Biochemist: Two chains to start with. The target is FlgN from Sporomusa, a chaperone of flagellar export, possibly shown as a single domain: MGQGEDARSCLQRKLEILEEIAAKTETLCRFIPDRKMTGIGRVLRERNVLIDALAAVNAELTGTLAWKSVPDIEPLRQEAAGKQRQILERSRQVLQQAIEEKACIAAELKKSRVHRQVRNQYVTPYKSMLPGCRFNKKG
Biochemist: The binder is a nanobody, and this is the starting design: QVQLQESGGGLVQAGGSLRLSCVASGRTISTDVMVWFRQAPGKERKFVAAIRDDTAAYAESVKGRFTISRDNAKNTVHLQMNSLKPEDTAVYYCHSFERGSGRIYWGKGTQVTVSS

In silico complex, binder last:
Amino acid sequence: MGQGEDARSCLQRKLEILEEIAAKTETLCRFIPDRKMTGIGRVLRERNVLIDALAAVNAELTGTLAWKSVPDIEPLRQEAAGKQRQILERSRQVLQQAIEEKACIAAELKKSRVHRQVRNQYVTPYKSMLPGCRFNKKG
Amino acid sequence: QVQLQESGGGLVQAGGSLRLSCVASGRTISTDVMVWFRQAPGKERKFVAAIRDDTAAYAESVKGRFTISRDNAKNTVHLQMNSLKPEDTAVYYCHSFERGSGRIYWGKGTQVTVSS
């Protein structure tokens, strides 16, 4: 059962995980204008777990030769690829929104400083959203 | 030889609860991404919940009703299933993803049947 699950089932699981990632991405879009900093941090961590689950499905697809023998698999492969591309574009839009609102929020959407800035409780006062959003002497 | 073994399935009335366990042997899963999937009769296998370290994520259809957790001392992952509905009826599969190697392991599944 776990061995030899065909590529169709694996692609359907990929699509479902992509839908969950999309939902978390939309939650970020809603939280950013409201400056829900603790919620943003939590949702980013939850989204990362889903991205790890996606990586597992992608590894399954890469490691199995069964997808080459499944009839009419190409439309499903294209659907999954299209959905992933759509999520990546939406993620870029959410990142751009965060940059326009606050540089510190954009830094938190990137992986480098998210936990430390959120845990510090002093991440980015609203009034410093332009050059003061950097973590140097302005932030 | 790596083995994942699920347990805790059974027949339960709607509104009831079950707790599934997945015990791993042959390797330590404490750093893996652990995932529950389920497969209803005649349907494809669907994502339920995932956990990495102490952070969990859920399918929207089960959020608020199911809780995934990990007991690293027992090399075990659990799925607490509350407020069960007939549409939760499925075989539930434990899945392990080894992040460094990319290796994947599957359990054999445990049946959950929710009667109205």
Biochemist: Where do they meet?

Structural biologist: On helices of the target, numbering each chain sequentially from its first residue rather than by an antibody scheme. The binder's Glu44, Arg45, Lys46 and Phe47 lie along the target's Ser9 to Ile17. Its CDR2 faces the target's Arg45 to Asp52, and its CDR3 reaches the target's Ala55 to Glu60. Both the structures and the outcomes here are computed at the interface, not measured, so real binding remains unknown.

Biochemist: First, Ala50→Tyr with Arg52→Asn, both in CDR2. Ala50 only grazes the target's Val49 and Ala53, while Arg52 forms a salt bridge with the target's Asp52. Can this variant out-bind the parent?

Structural biologist: No, it is predicted to fall short. The model finds no reliable placement, so new contacts can't be read. Tyrosine's bulk where alanine sat may be one problem, but the two mutations can't be separated here.

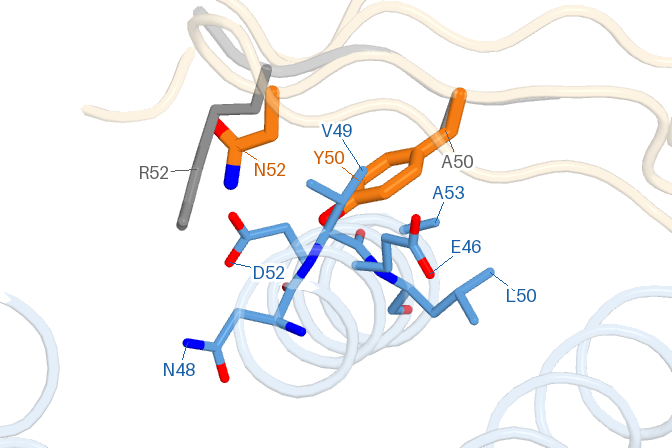
Ala50→Tyr and Arg52→Asn near the target's Glu46, Asn48, Val49, Leu50, Asp52 and Ala53, laid onto the parent's pose; old side chains are gray, new ones orange, target residues blue. Here and below, any dashes link polar atoms that lie close in one sampled model; the text counts only contacts that most of the models share.

Biochemist: If I introduce Ala57→Ser in CDR2 and Phe97→Leu in CDR3, does binding go down? Ala57 sits against the target's Val49 and Leu50, and Phe97 against its Ala55 and Ala56.

Structural biologist: Yes, a drop is predicted, again without a pose worth interpreting. Both mutations touch apolar contacts: serine adds polarity, and leucine gives up the aromatic ring. Either could be responsible.

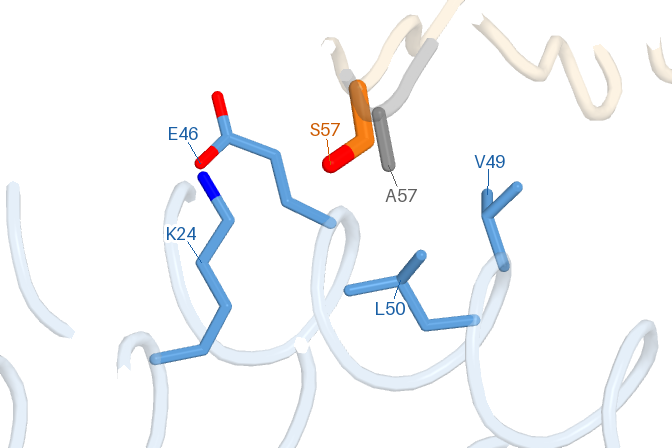
Ala57→Ser near the target's Lys24, Glu46, Val49 and Leu50.

Biochemist: Next, Arg52→Asn paired with Ile104→Glu. Arg52 still bridges to the target's Asp52, and Ile104, in CDR3, rests on the target's Ala59 and Glu60. Does binding get worse or better?

Structural biologist: Worse, most likely, according to the prediction. The pose is too uncertain to list contacts. A plausible cause is charge: Glu104 would put a second negative group near the target's Glu60.

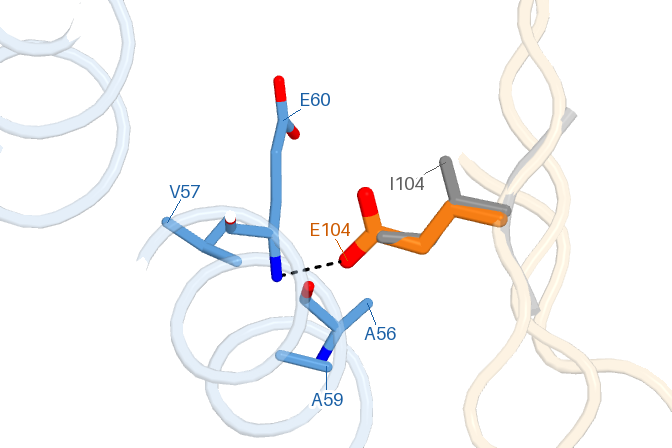
Ile104→Glu near the target's Ala56, Val57, Ala59 and Glu60.

Biochemist: Good or bad for binding: Ala56→His with Ile104→Met? Ala56, in CDR2, just reaches the target's Glu46. Ile104 is as before.

Structural biologist: Bad, by prediction, and the modelled complex is not trustworthy. Methionine keeps position 104 apolar but is more flexible, and histidine is much larger than alanine. Nothing here tells us which matters.

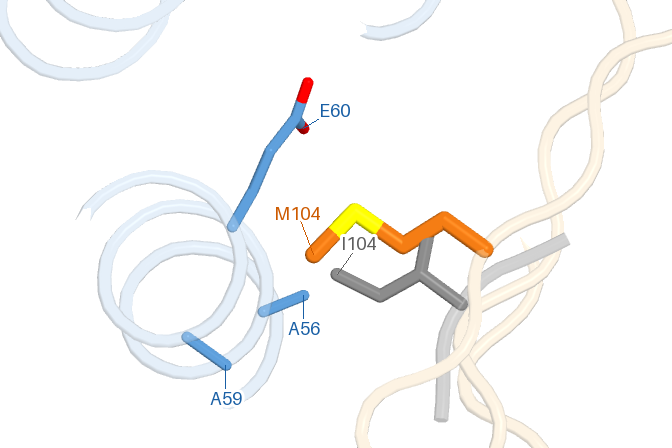
Ile104→Met near the target's Ala56, Ala59 and Glu60.

Biochemist: Now one mutation alone, Ala57→Met, against the target's Val49 and Leu50. Can it out-bind the parent?

Structural biologist: No, the prediction puts it behind. No firm pose emerges. Methionine is apolar, which suits those neighbors, so its extra length is the likelier fault.

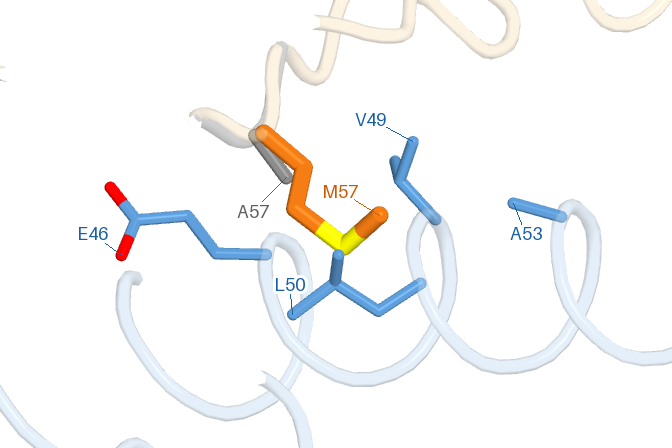
Ala57→Met near the target's Glu46, Val49, Leu50 and Ala53, laid onto the parent's pose.

Biochemist: And if I introduce Ala56→Ser, beside the target's Glu46, does binding go down?

Structural biologist: Yes, it is expected to drop. The change is tiny, the old contact was slight, and the model offers no dependable new one. The contacts don't explain this result.

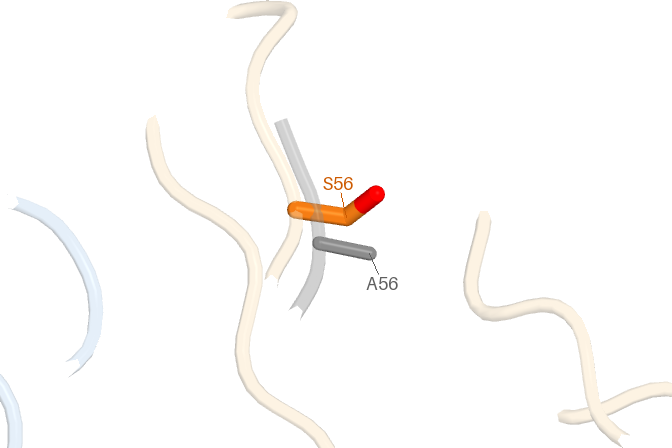
Ala56→Ser, with no target residue close enough to be drawn.

Biochemist: Take Ala50→Trp with Ala59→Asn, both in CDR2. Ala50 skims the target's Val49 and Ala53; Ala59 skims its Glu20. Worse or better?

Structural biologist: Worse, most likely, as modelled, with the pose unresolved. Tryptophan is the largest side chain there is, so crowding at position 50 is a reasonable suspicion, though Asn59 may contribute.

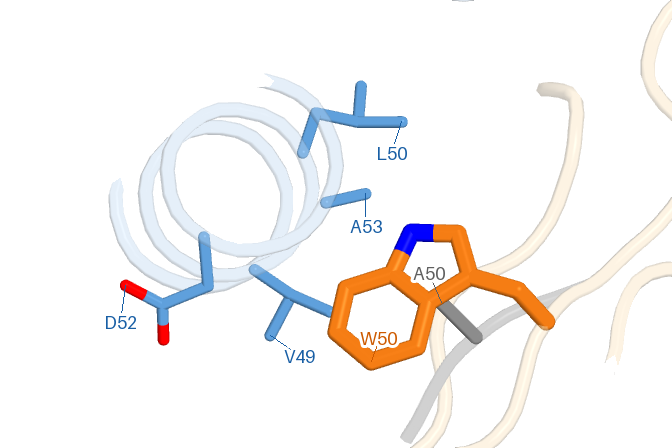
Ala50→Trp near the target's Val49, Leu50, Asp52 and Ala53.

Biochemist: Good or bad: Arg52→Asn by itself, giving up the salt bridge with the target's Asp52?

Structural biologist: Good, by prediction, so Asn52 joins the parent. It hydrogen-bonds to the target's Asp52 and rests on its Val49. Perhaps a shorter, neutral side chain suits this mixed spot better than a full charge. It also suggests that the earlier pairs containing this mutation were held back by their partners, Tyr50 and Glu104.

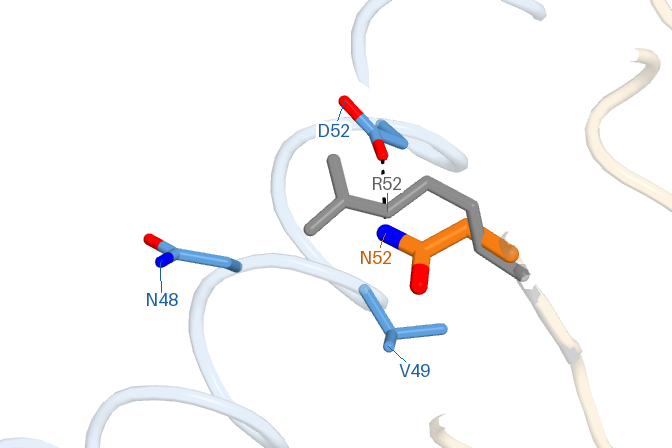
Arg52→Asn near the target's Asn48, Val49 and Asp52.

Biochemist: On that new parent, Phe97→Leu alone. Phe97 covers the target's Ala55 and Ala56. Can it out-bind the parent?

Structural biologist: No, it is predicted to be weaker. Leu97 still covers both alanines, and the binder's Val35 and His95 even gain contacts with the target's Ala53 and Ala56. So the contact list doesn't account for the loss; the missing aromatic ring might.

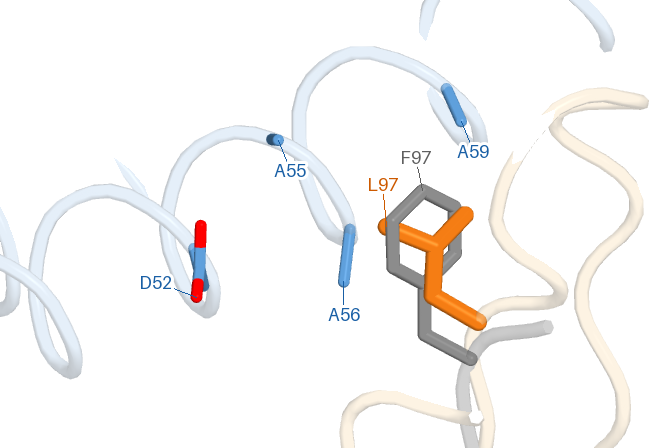
Phe97→Leu near the target's Asp52, Ala55, Ala56 and Ala59.

Biochemist: If I introduce Asp53→Gly in CDR2 and Ile104→Asn, does binding go down? Asp53 has no steady contact with the target, while Ile104 lies on the target's Ala59 and Glu60.

Structural biologist: No, it is predicted to go up, and both mutations are carried forward. Asn104 hydrogen-bonds to the backbone of the target's Ala56 and stays against its Glu60. Elsewhere, the binder's Arg45 and Trp106 reach the target's Gln3 and Gly2, while Asn52 loses its packing on Val49. A polar side chain plausibly suits the edge near Glu60, but Gly53 may share the credit.

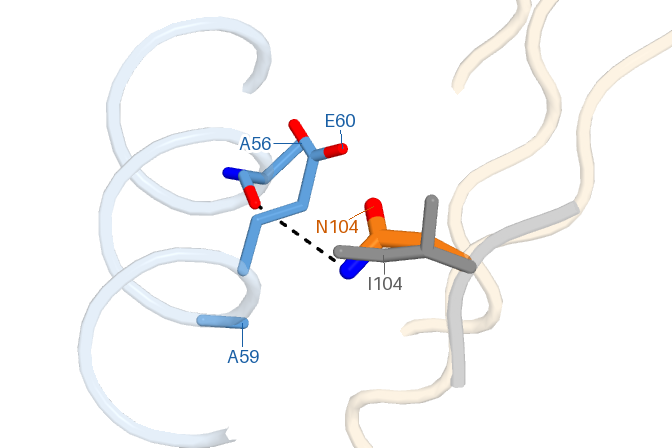
Ile104→Asn near the target's Ala56, Ala59 and Glu60.

Biochemist: Next, Thr55→Ile in CDR2 with Gly102→Arg in CDR3. Thr55 sits on the target's Arg45 and Val49, and Gly102 hardly meets its Ala59. Worse or better?

Structural biologist: Better, most likely, by the same predictions, so the parent now carries Ile55 and Arg102. Ile55 keeps the same two neighbors with a greasier surface, and Arg102 now lies on the target's Ala59. More buried contact is a fair guess at the reason, with the credit undivided.

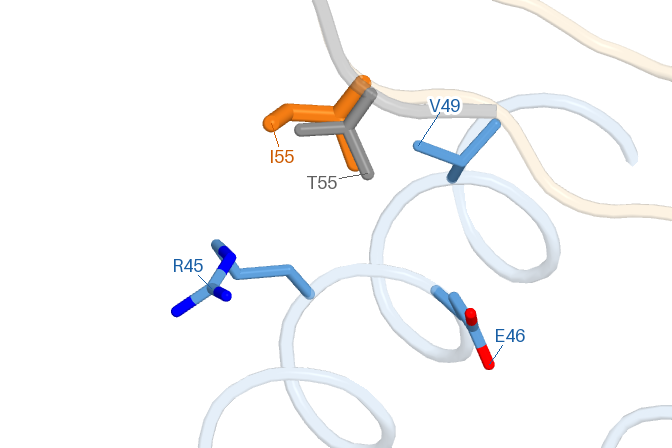
Thr55→Ile near the target's Arg45, Glu46 and Val49.

Biochemist: Good or bad: Val33→Pro in CDR1 with Asn52→Ile? Val33 packs against the target's Asp52, and Asn52 hydrogen-bonds to that same residue.

Structural biologist: Bad, and by a wide margin in the prediction. The pose is no longer credible. Isoleucine's side chain cannot hydrogen-bond to Asp52, and proline stiffens the backbone; the two effects can't be teased apart.

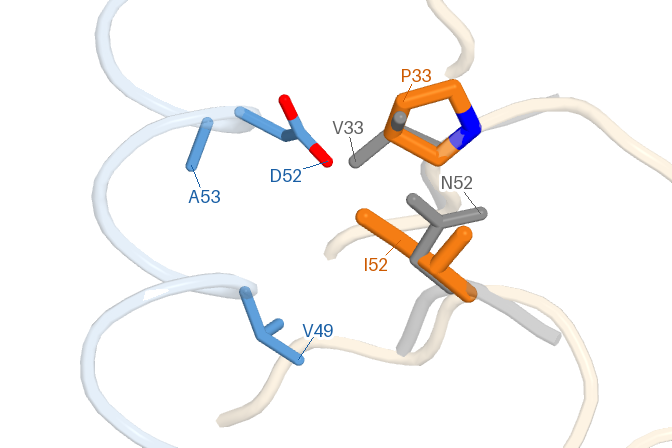
Val33→Pro and Asn52→Ile near the target's Val49, Asp52 and Ala53.

Biochemist: Then Ala50→Leu with Phe97→Arg. Ala50 brushes the target's Val49 and Ala53; Phe97 now covers its Ala55, Ala56 and Ala59. Can this variant out-bind the parent?

Structural biologist: No, it is predicted to fall far short, with no pose to rely on. Arginine brings a charge to a patch of alanines, a likely mismatch, though Leu50 may add to the damage.

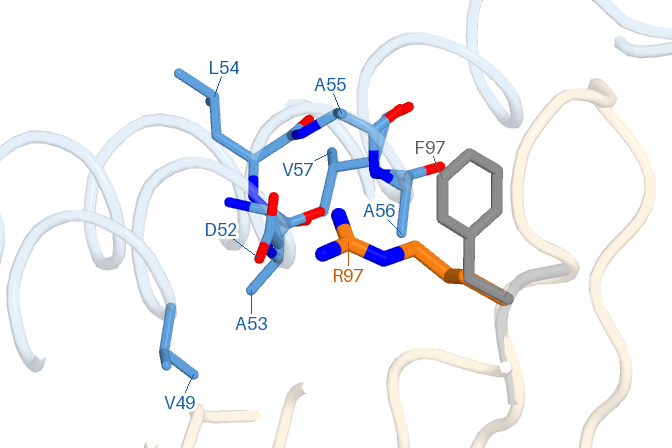
Phe97→Arg near the target's Val49, Asp52, Ala53, Leu54, Ala55, Ala56 and Val57, laid onto the parent's pose.

Biochemist: If I introduce Ala59→Arg and Asn104→Thr, does binding go down? Ala59 skims the target's Glu20, and Asn104 packs on its Glu60.

Structural biologist: No, it is predicted to hold steady, so the parent stays unchanged. Arg59 forms a salt bridge with the target's Glu16 and lies along Glu20. Thr104 hydrogen-bonds to Glu60, as does the binder's His95. These contacts look favorable, yet bring no predicted gain; they don't show why.

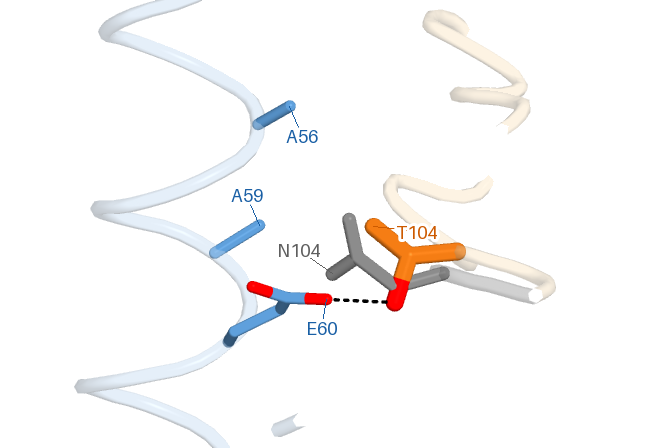
Asn104→Thr near the target's Ala56, Ala59 and Glu60.

Biochemist: Ala56→Arg with Phe97→Lys: worse or better? Ala56 lightly meets the target's Glu46 and Val49, and Phe97 covers its three alanines.

Structural biologist: Worse, most likely, and the predicted fall is large. The model can't place the complex with confidence. Lysine, like arginine before it, sets a charge against apolar alanines, but Arg56 could also be at fault.

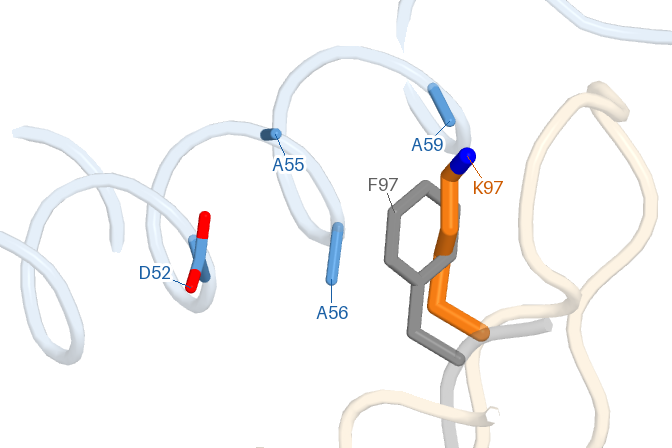
Phe97→Lys near the target's Asp52, Ala55, Ala56 and Ala59.

Biochemist: Good or bad: Ile51→Leu in CDR2 with Phe97→Trp? Ile51 just meets the target's Val49; Phe97 is as before.

Structural biologist: Bad, by prediction. Leu51 still only grazes Val49, and Trp97 covers the same three alanines, but the binder's Arg102 loses its packing on the target's Ala59. Tryptophan may simply be too big, although Leu51 came along with it.

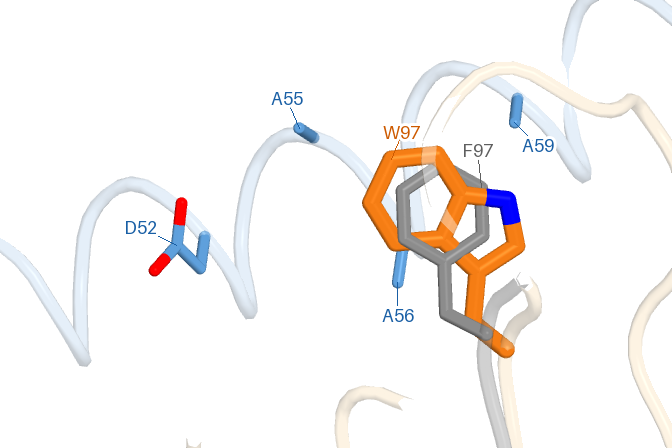
Phe97→Trp near the target's Asp52, Ala55, Ala56 and Ala59.

Biochemist: Asn52→Arg with His95→Ile. Asn52 hydrogen-bonds to the target's Asp52, and His95 lightly touches its Ala56 and Glu60. Can this one out-bind the parent?

Structural biologist: No, it is predicted to be far weaker. Arg52 regains the salt bridge with Asp52 and packs on Val49, but Ile95 has no steady contact. The binder's Glu44 loses its hydrogen bond to the target's Ser9, Lys46 its packing on Glu16, and Arg45 now sits near the like-charged Arg13. One salt bridge probably doesn't repay those losses.

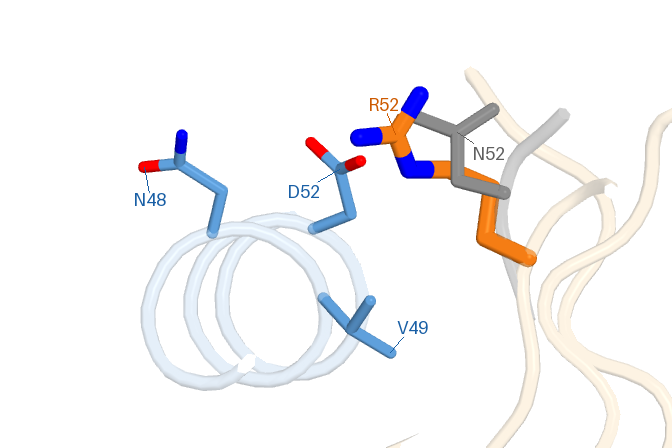
Asn52→Arg near the target's Asn48, Val49 and Asp52.

Biochemist: So which design leads?

Structural biologist: The parent with Asn52, Gly53, Ile55, Arg102 and Asn104. It is predicted to be far better than the start, with moderate confidence in its interface. Its sequence: QVQLQESGGGLVQAGGSLRLSCVASGRTISTDVMVWFRQAPGKERKFVAAINGDIAAYAESVKGRFTISRDNAKNTVHLQMNSLKPEDTAVYYCHSFERGSRRNYWGKGTQVTVSS

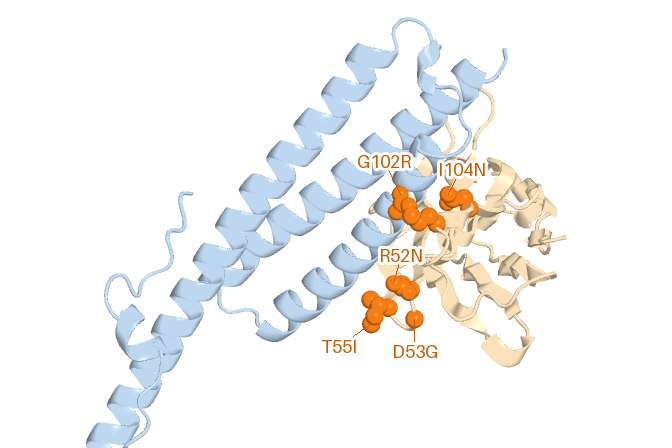
The whole final complex, target pale blue and binder pale orange, with the side chains that differ from the start as orange spheres.

Biochemist: What does this target want from a binder?

Structural biologist: The predictions favor an aromatic anchor of the right size at position 97, against the target's Ala55, Ala56 and Ala59. Phenylalanine beats leucine on its own, and the variants with tryptophan, arginine or lysine all lose, though each had a partner.

In CDR2, they favor Asn52, which hydrogen-bonds to the target's Asp52, and small, apolar Ala57 against its Val49 and Leu50. Ile55 looks useful beside Arg45 and Val49, but it arrived with Arg102. Keep alanine at 50 and 56: every larger residue tried at 50 loses, always in a pair, and at 56 even serine alone does.

At position 104, near the target's Glu60, a small polar residue looks suitable: asparagine came in with a gain, and threonine held level, both in pairs. Avoid glutamate there.

The binder's Phe37, Glu44 to Phe47 and Trp106 also line the modelled interface. They were never varied, so keeping them is the cautious choice, not a tested rule.